# Editing an antibody Fv against a bacterial DUF4359 protein

The target is a bacterial protein containing a DUF4359 domain. The site is a helical face, rich in charged side chains, and an adjoining loop. No binder here has been made or tested: all structures and binding effects are computed.

Target sequence: MLAIALGGLVLAATAAEASSPDAWAKHEKEVISSCLKTSGLRNAQPVGKIVNFADDVGYDALLVRGNYPQAQMNNQVGQSLCLFNRKTRKAYTSEANQLKQPSTQSSQR

Starting heavy and light chains: VH: QVQLVQSGAEVKKPGASVKVSCKASGYNFIIYLMNWVRQAPGQGLEWMGWIFTYSGRTNYAQKVQGRVTMTADTSTSTAYMDLRSLRSDDTAVYYCARIDLSDGSDDDDDDDVWGQGTTVTVSS VL: DIVMTQTPLSLSVTPGQPASISCKSSQSLVDGSGNTELYWYLQKPGQPPQLLIYEASNRASGVPDRFSGSGSGTDFTLKISRVEAEDVGIYYCMQTLQTPYTFGQGTKVEIK

Numbering runs sequentially along each chain. Each design is compared with the parent sequence, meaning the best one so far.

## Heavy CDR3 and CDR2, with light CDR1

The heavy Ser102Phe variant is predicted to bind more avidly than the parent sequence. The CDR3 serine has no stable contact, whereas phenylalanine lies against target Asp22, Ala25, Lys26 and Lys29. Lysines have long hydrocarbon stems, so the ring probably finds nonpolar surface despite the charges. The pose shifts: heavy Asn59 gains a hydrogen bond to target Asp22 and heavy Asp106 a salt bridge to target Lys37, while heavy Leu101 and light Thr96 leave target Lys26. The edit is carried forward.

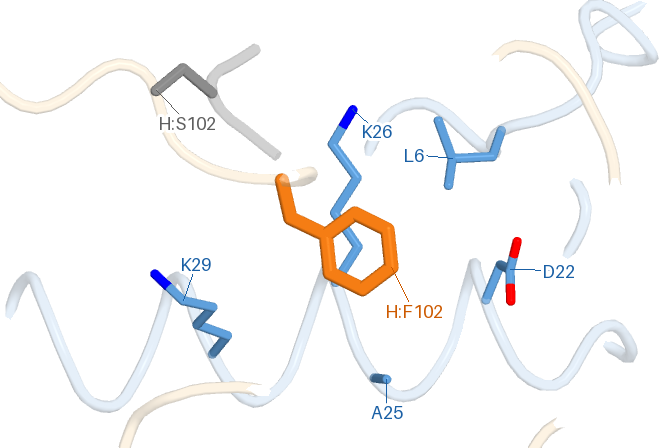
Heavy Ser102Phe near target Asp22, Ala25, Lys26 and Lys29, with the old binder laid onto the new pose, the old side chain gray, the new one orange and target residues blue. Here and below, any dashes link polar atoms that lie close in one sampled model; the text goes by what most predictions agree on, which may be fewer bonds.

The modelled interface of heavy Tyr54Glu/light Ser33Asp is far worse than that of the parent sequence, and no reliable pose emerges. Heavy Tyr54, in CDR2, rests on target Ile32 and Pro46 and hydrogen-bonds to the backbone of target Gly48 and Ile50. Light Ser33, in CDR1, has no lasting contact in the parent. A carboxylate seems ill suited to the tyrosine's nonpolar surroundings, though the edits are not separated.

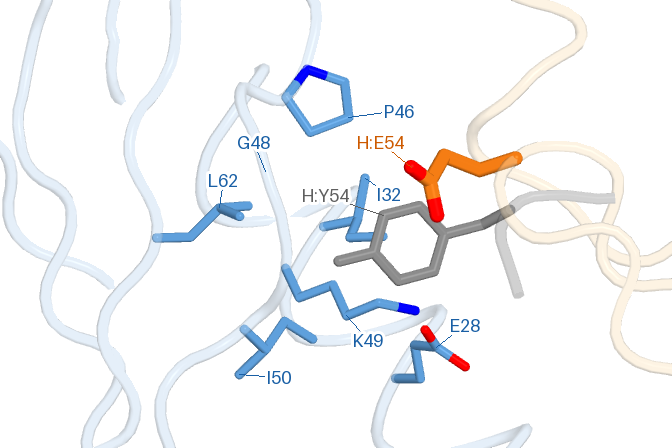
Heavy Tyr54Glu near target Ile32, Pro46, Gly48 and Ile50.

For heavy Phe102Met, the prediction is much weaker binding. The ring's contacts along the target helix give way to an uncertain placement. Methionine is also hydrophobic, so the flat, rigid shape of phenylalanine may be what counts.

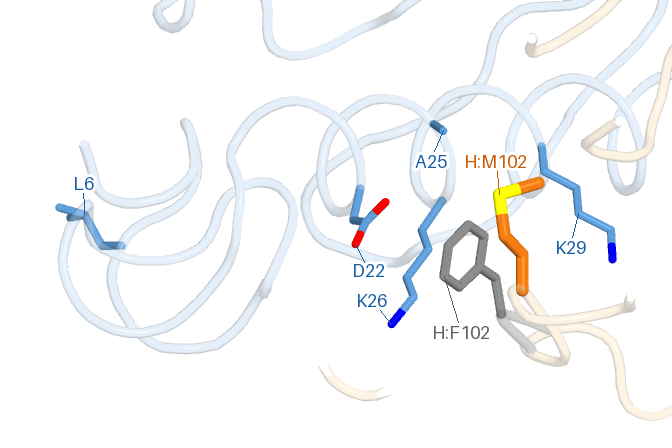
Heavy Phe102Met near target Asp22, Ala25, Lys26 and Lys29.

In this binder, heavy Tyr54Arg/light Gly32Tyr is predicted to reduce binding sharply, leaving the pose unresolved. Arginine can donate hydrogen bonds but lacks the ring that covers target Ile32 and Pro46. Light Gly32 only grazes target Ala13, and added bulk there could also contribute.

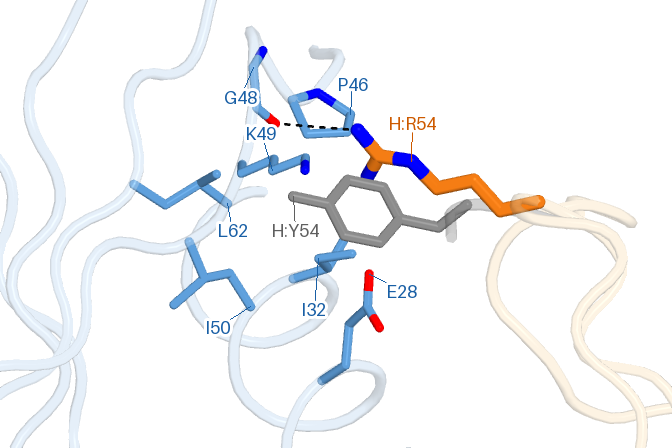
Heavy Tyr54Arg near target Glu28, Ile32, Pro46 and Ile50.

Heavy Tyr54Phe is expected to disfavor binding strongly, and the complex cannot be modelled with confidence. This edit removes only the hydroxyl, which suggests that the hydrogen bonds to the backbone of target Gly48 and Ile50 matter and that a ring alone is insufficient.

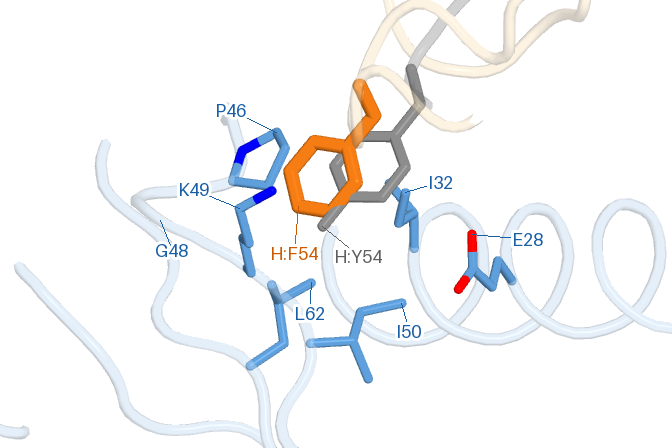
Heavy Tyr54Phe near target Ile32, Pro46, Gly48 and Ile50.

## Heavy CDR1 and the CDR3 loops

Introducing heavy Asn28Ile greatly decreases predicted affinity, with no dependable pose. This CDR1 asparagine hydrogen-bonds to target Gln45 and the backbone of target Ala44. Isoleucine cannot make those side-chain bonds, and its branching close to the backbone may also fit poorly.

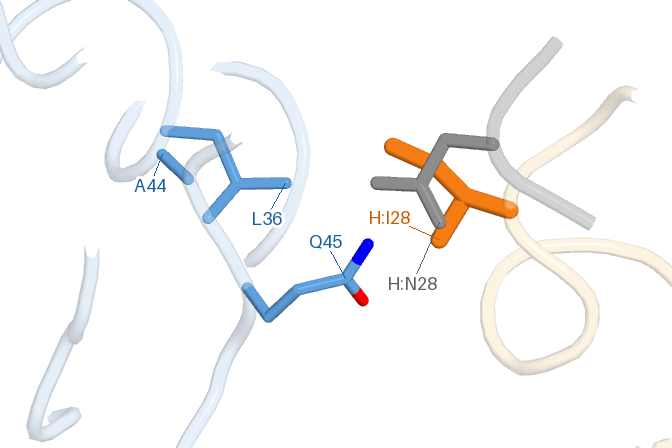
Heavy Asn28Ile near target Leu36, Ala44 and Gln45.

The heavy Phe102Tyr/light Tyr101Trp variant is predicted to bind less avidly than the parent sequence, and its placement is uncertain. One edit adds a hydroxyl to the ring against the target helix. The other enlarges the light CDR3 residue that hydrogen-bonds to target Asp22. Either could crowd the interface.

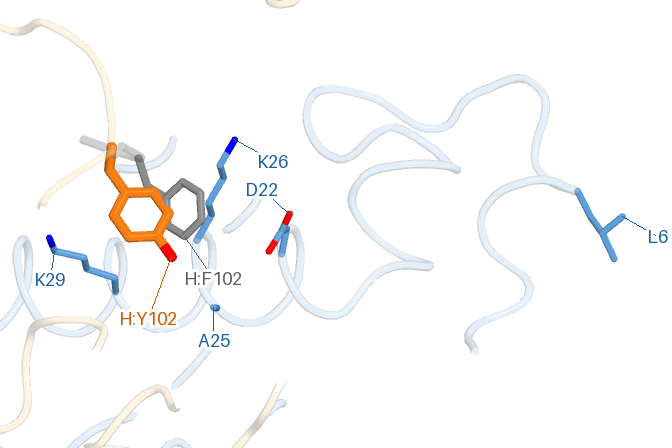
Heavy Phe102Tyr near target Asp22, Ala25, Lys26 and Lys29.

Heavy Asn28Lys/Phe102Ile gives a far poorer computed interface than the parent sequence, with no trustworthy pose. It replaces both the amide bonded to the target loop and the ring on the target helix, and their shares of the loss are unknown.

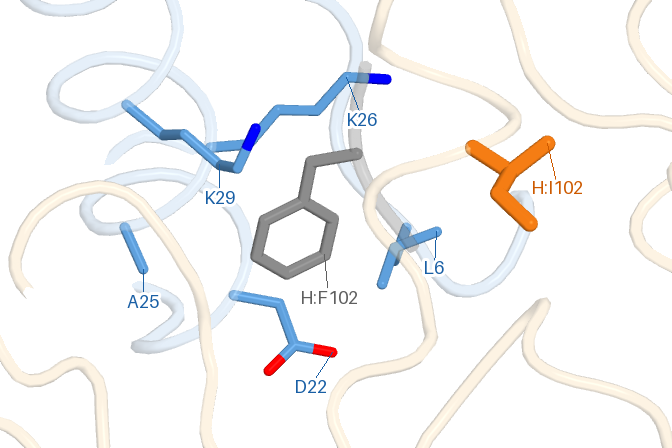
Heavy Phe102Ile near target Asp22, Ala25, Lys26 and Lys29, with the variant laid onto the earlier design's pose.

For heavy Asn28Leu/light Tyr101Arg, predicted binding is essentially unchanged. Leucine gives up the hydrogen bonds and only brushes target Leu36 and Gln45, while arginine turns the hydrogen bond to target Asp22 into a salt bridge. The pose shifts, and heavy Asn59 and Phe102 lose touch with target Asp22. The salt bridge may offset these losses, or leucine may simply fit better than isoleucine. The asparagine's bonds are thus not always required. The parent sequence stays.

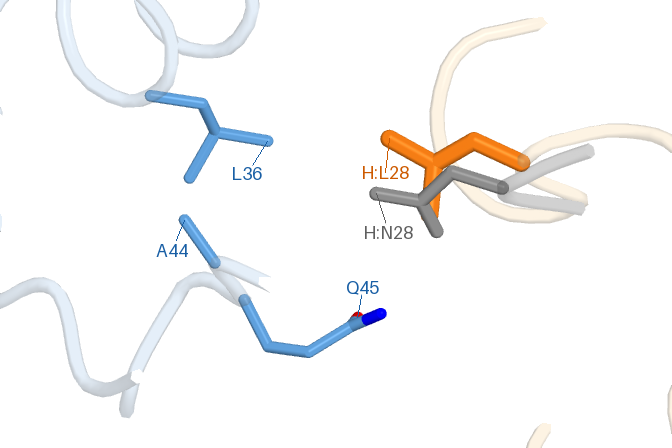
Heavy Asn28Leu near target Leu36, Ala44 and Gln45.

Heavy Gly104Val/light Tyr101His is predicted to boost binding. Where the CDR3 glycine has no persistent contact, valine sits against target Lys26, Lys29 and Glu30, plausibly covering their hydrocarbon stems. Histidine loses the tyrosine's hydrogen bond to target Asp22, and in the shifted pose heavy Phe102 leaves target Lys29. The valine packing is a reasonable explanation, but it is not tried alone. Both edits are carried forward.

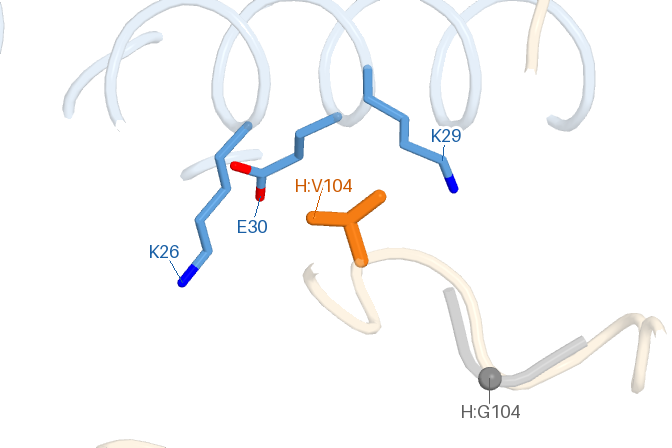
Heavy Gly104Val near target Lys26, Lys29 and Glu30, with the old binder laid onto the new pose.

Heavy Phe102Gly is expected to disfavor binding. The ring's packing on target Asp22, Ala25 and Lys26 shrinks to a faint touch on that lysine, and heavy Trp50, Ser55 and Asn59 each lose a contact. New contacts, including a salt bridge from heavy Asp110 to target Lys29, do not make up the difference. A pose survives here, unlike with methionine, perhaps because heavy Val104 now helps hold the helix.

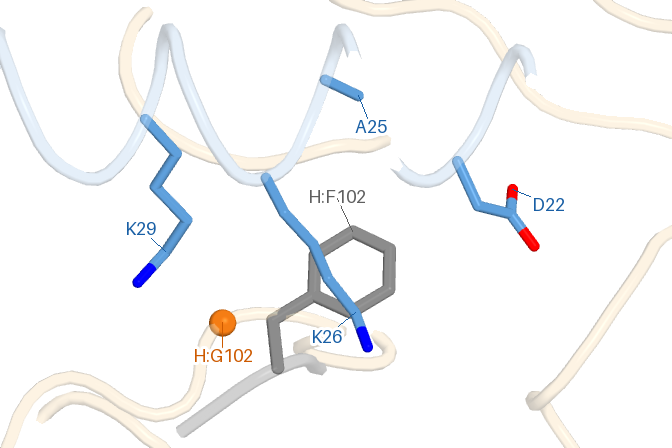
Heavy Phe102Gly near target Asp22, Ala25, Lys26 and Lys29.

## The light chain edge

Introducing light Gly32Ser/Thr99Ala increases predicted affinity. Light position 32 has no regular contact before or after, and light position 99, in CDR3, only skims target Asp22 either way. Heavy Asp100 loses its salt bridge to target Lys29. The contacts do not explain the gain. Both edits join the parent sequence.

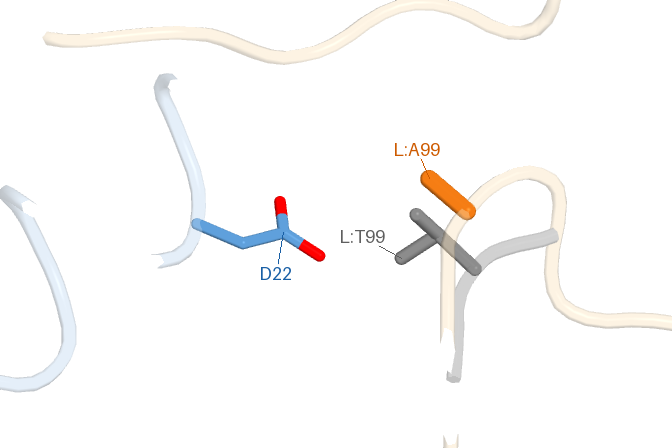
Light Thr99Ala near target Asp22.

The heavy Asp103Arg/light His101Tyr variant is expected to bind about as well as the parent sequence. Heavy position 103 stays off the target with either charge, while the restored tyrosine hydrogen-bonds to target Asp22 again. Heavy Asp100 regains its salt bridge to target Lys29, and the backbone of heavy Phe102 bonds to the same lysine. These extra polar contacts bring no net benefit, and neither edit is kept.

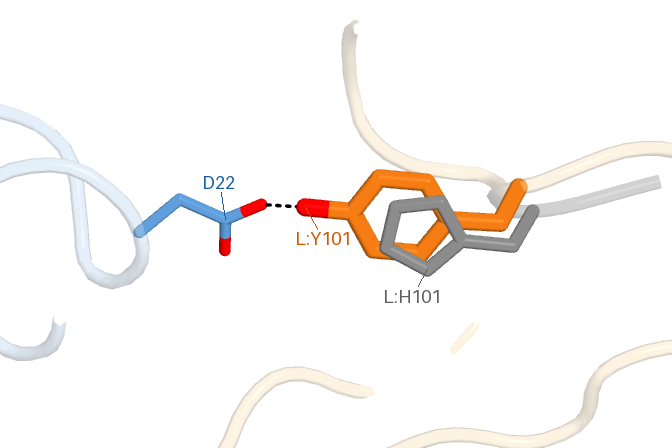
Light His101Tyr near target Asp22.

## Heavy CDR2 and CDR1

The modelled interface of heavy Gly56Asp is about as good as that of the parent sequence. Neither residue engages the target, so the charge probably faces solvent. The edit is not kept.

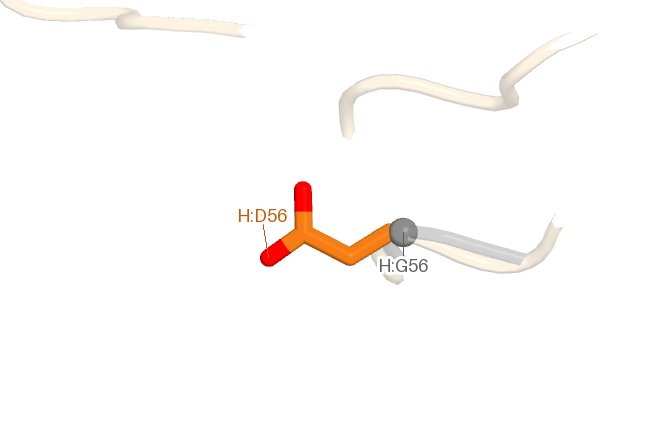
Heavy Gly56Asp, with no target residue close enough to be drawn.

For heavy Trp50Arg/Tyr54Pro, the prediction is far weaker binding, without a credible pose. Heavy Trp50 covers target Pro21, Asp22 and Ala25 and hydrogen-bonds to the aspartate. Arginine might pair with that charge but offers less nonpolar surface. Proline removes the tyrosine's ring and hydroxyl and may distort CDR2. Either edit could account for the loss.

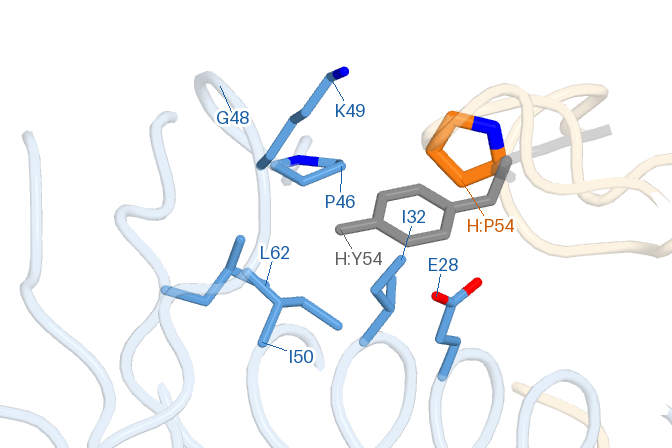
Heavy Tyr54Pro near target Ile32, Pro46, Gly48 and Ile50.

Heavy Phe52Ile/Ser55Thr is predicted to reduce binding severely, and no clear pose is found. Heavy Phe52 spans target Ala25, Glu28, Lys29 and Ile32, while heavy Ser55 hydrogen-bonds to target Glu28. Isoleucine may cover too little of the helix, or threonine's extra methyl may misalign the hydroxyl.

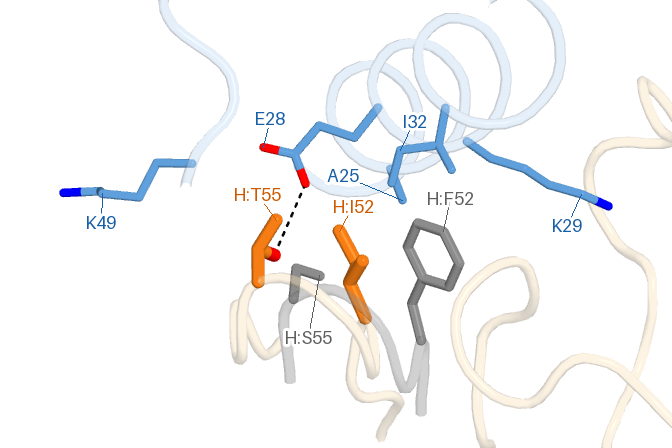
Heavy Phe52Ile/Ser55Thr near target Ala25, Glu28, Lys29 and Ile32.

Heavy Tyr32His/Asp103Arg is expected to have a neutral influence on binding. The CDR1 tyrosine's marginal contact with target Lys29 disappears, and the arginine again makes no stable contact. Heavy Asp100 and the backbone of heavy Phe102 bond to target Lys29, as in the other design with this arginine. Both edited positions appear peripheral, and the parent sequence stands.

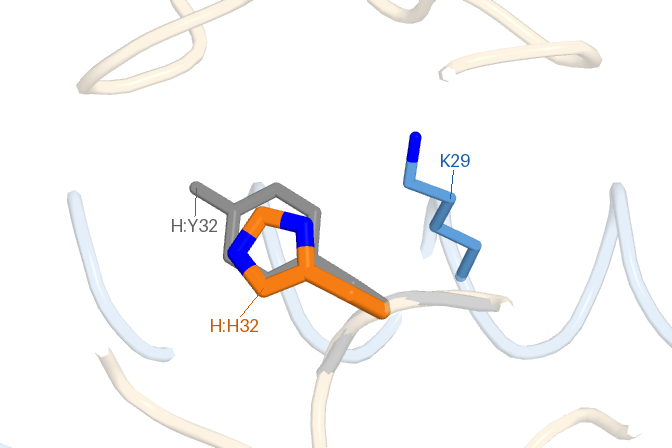
Heavy Tyr32His near target Lys29.

## What the target wants

The best design carries heavy Ser102Phe/Gly104Val and light Gly32Ser/Thr99Ala/Tyr101His. It is predicted to bind far better than the start, with a confidently modelled interface.

Final sequences: VH: QVQLVQSGAEVKKPGASVKVSCKASGYNFIIYLMNWVRQAPGQGLEWMGWIFTYSGRTNYAQKVQGRVTMTADTSTSTAYMDLRSLRSDDTAVYYCARIDLFDVSDDDDDDDVWGQGTTVTVSS VL: DIVMTQTPLSLSVTPGQPASISCKSSQSLVDSSGNTELYWYLQKPGQPPQLLIYEASNRASGVPDRFSGSGSGTDFTLKISRVEAEDVGIYYCMQTLQAPHTFGQGTKVEIK

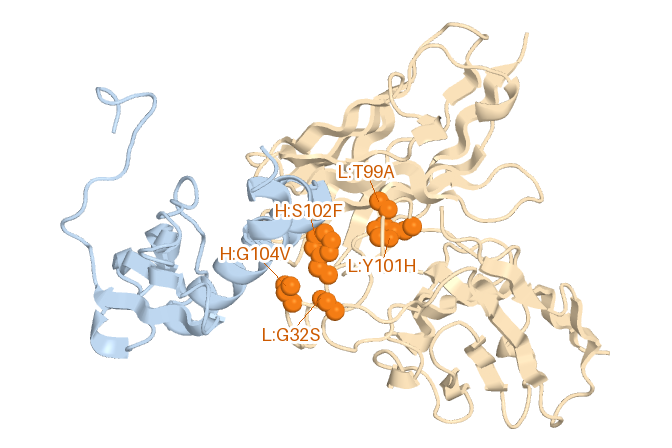
The whole final complex, with the target pale blue, the binder pale orange and side chains that differ from the start as orange spheres.

The predictions favor an interface carried by the heavy chain, with aromatic and nonpolar side chains along the target's charged helix. The best-supported choices are phenylalanine at heavy 102, against target Asp22, Ala25 and Lys26, and tyrosine at heavy 54, with its ring on target Ile32 and Pro46 and its hydroxyl available to the loop backbone. Heavy Trp50, Phe52 and Val104 extend the packing, though each is changed only in a paired edit. Heavy Ile30 and Ile31 add nonpolar contacts but are never varied.

Around this core, the model places polar partners: heavy Asn28 for target Gln45, heavy Ser55 and Arg57 for target Glu28, and heavy Asn59 for target Asp22. Small side chains at light 32 and 99 are favored together, for reasons the contacts leave open.

The predictions argue against replacing the heavy-chain rings at the interface, even with close relatives, and against isoleucine at heavy 28. They show no net gain from designs that alter charge at heavy 56 or 103 or add polar bonds from light 101 to target Asp22.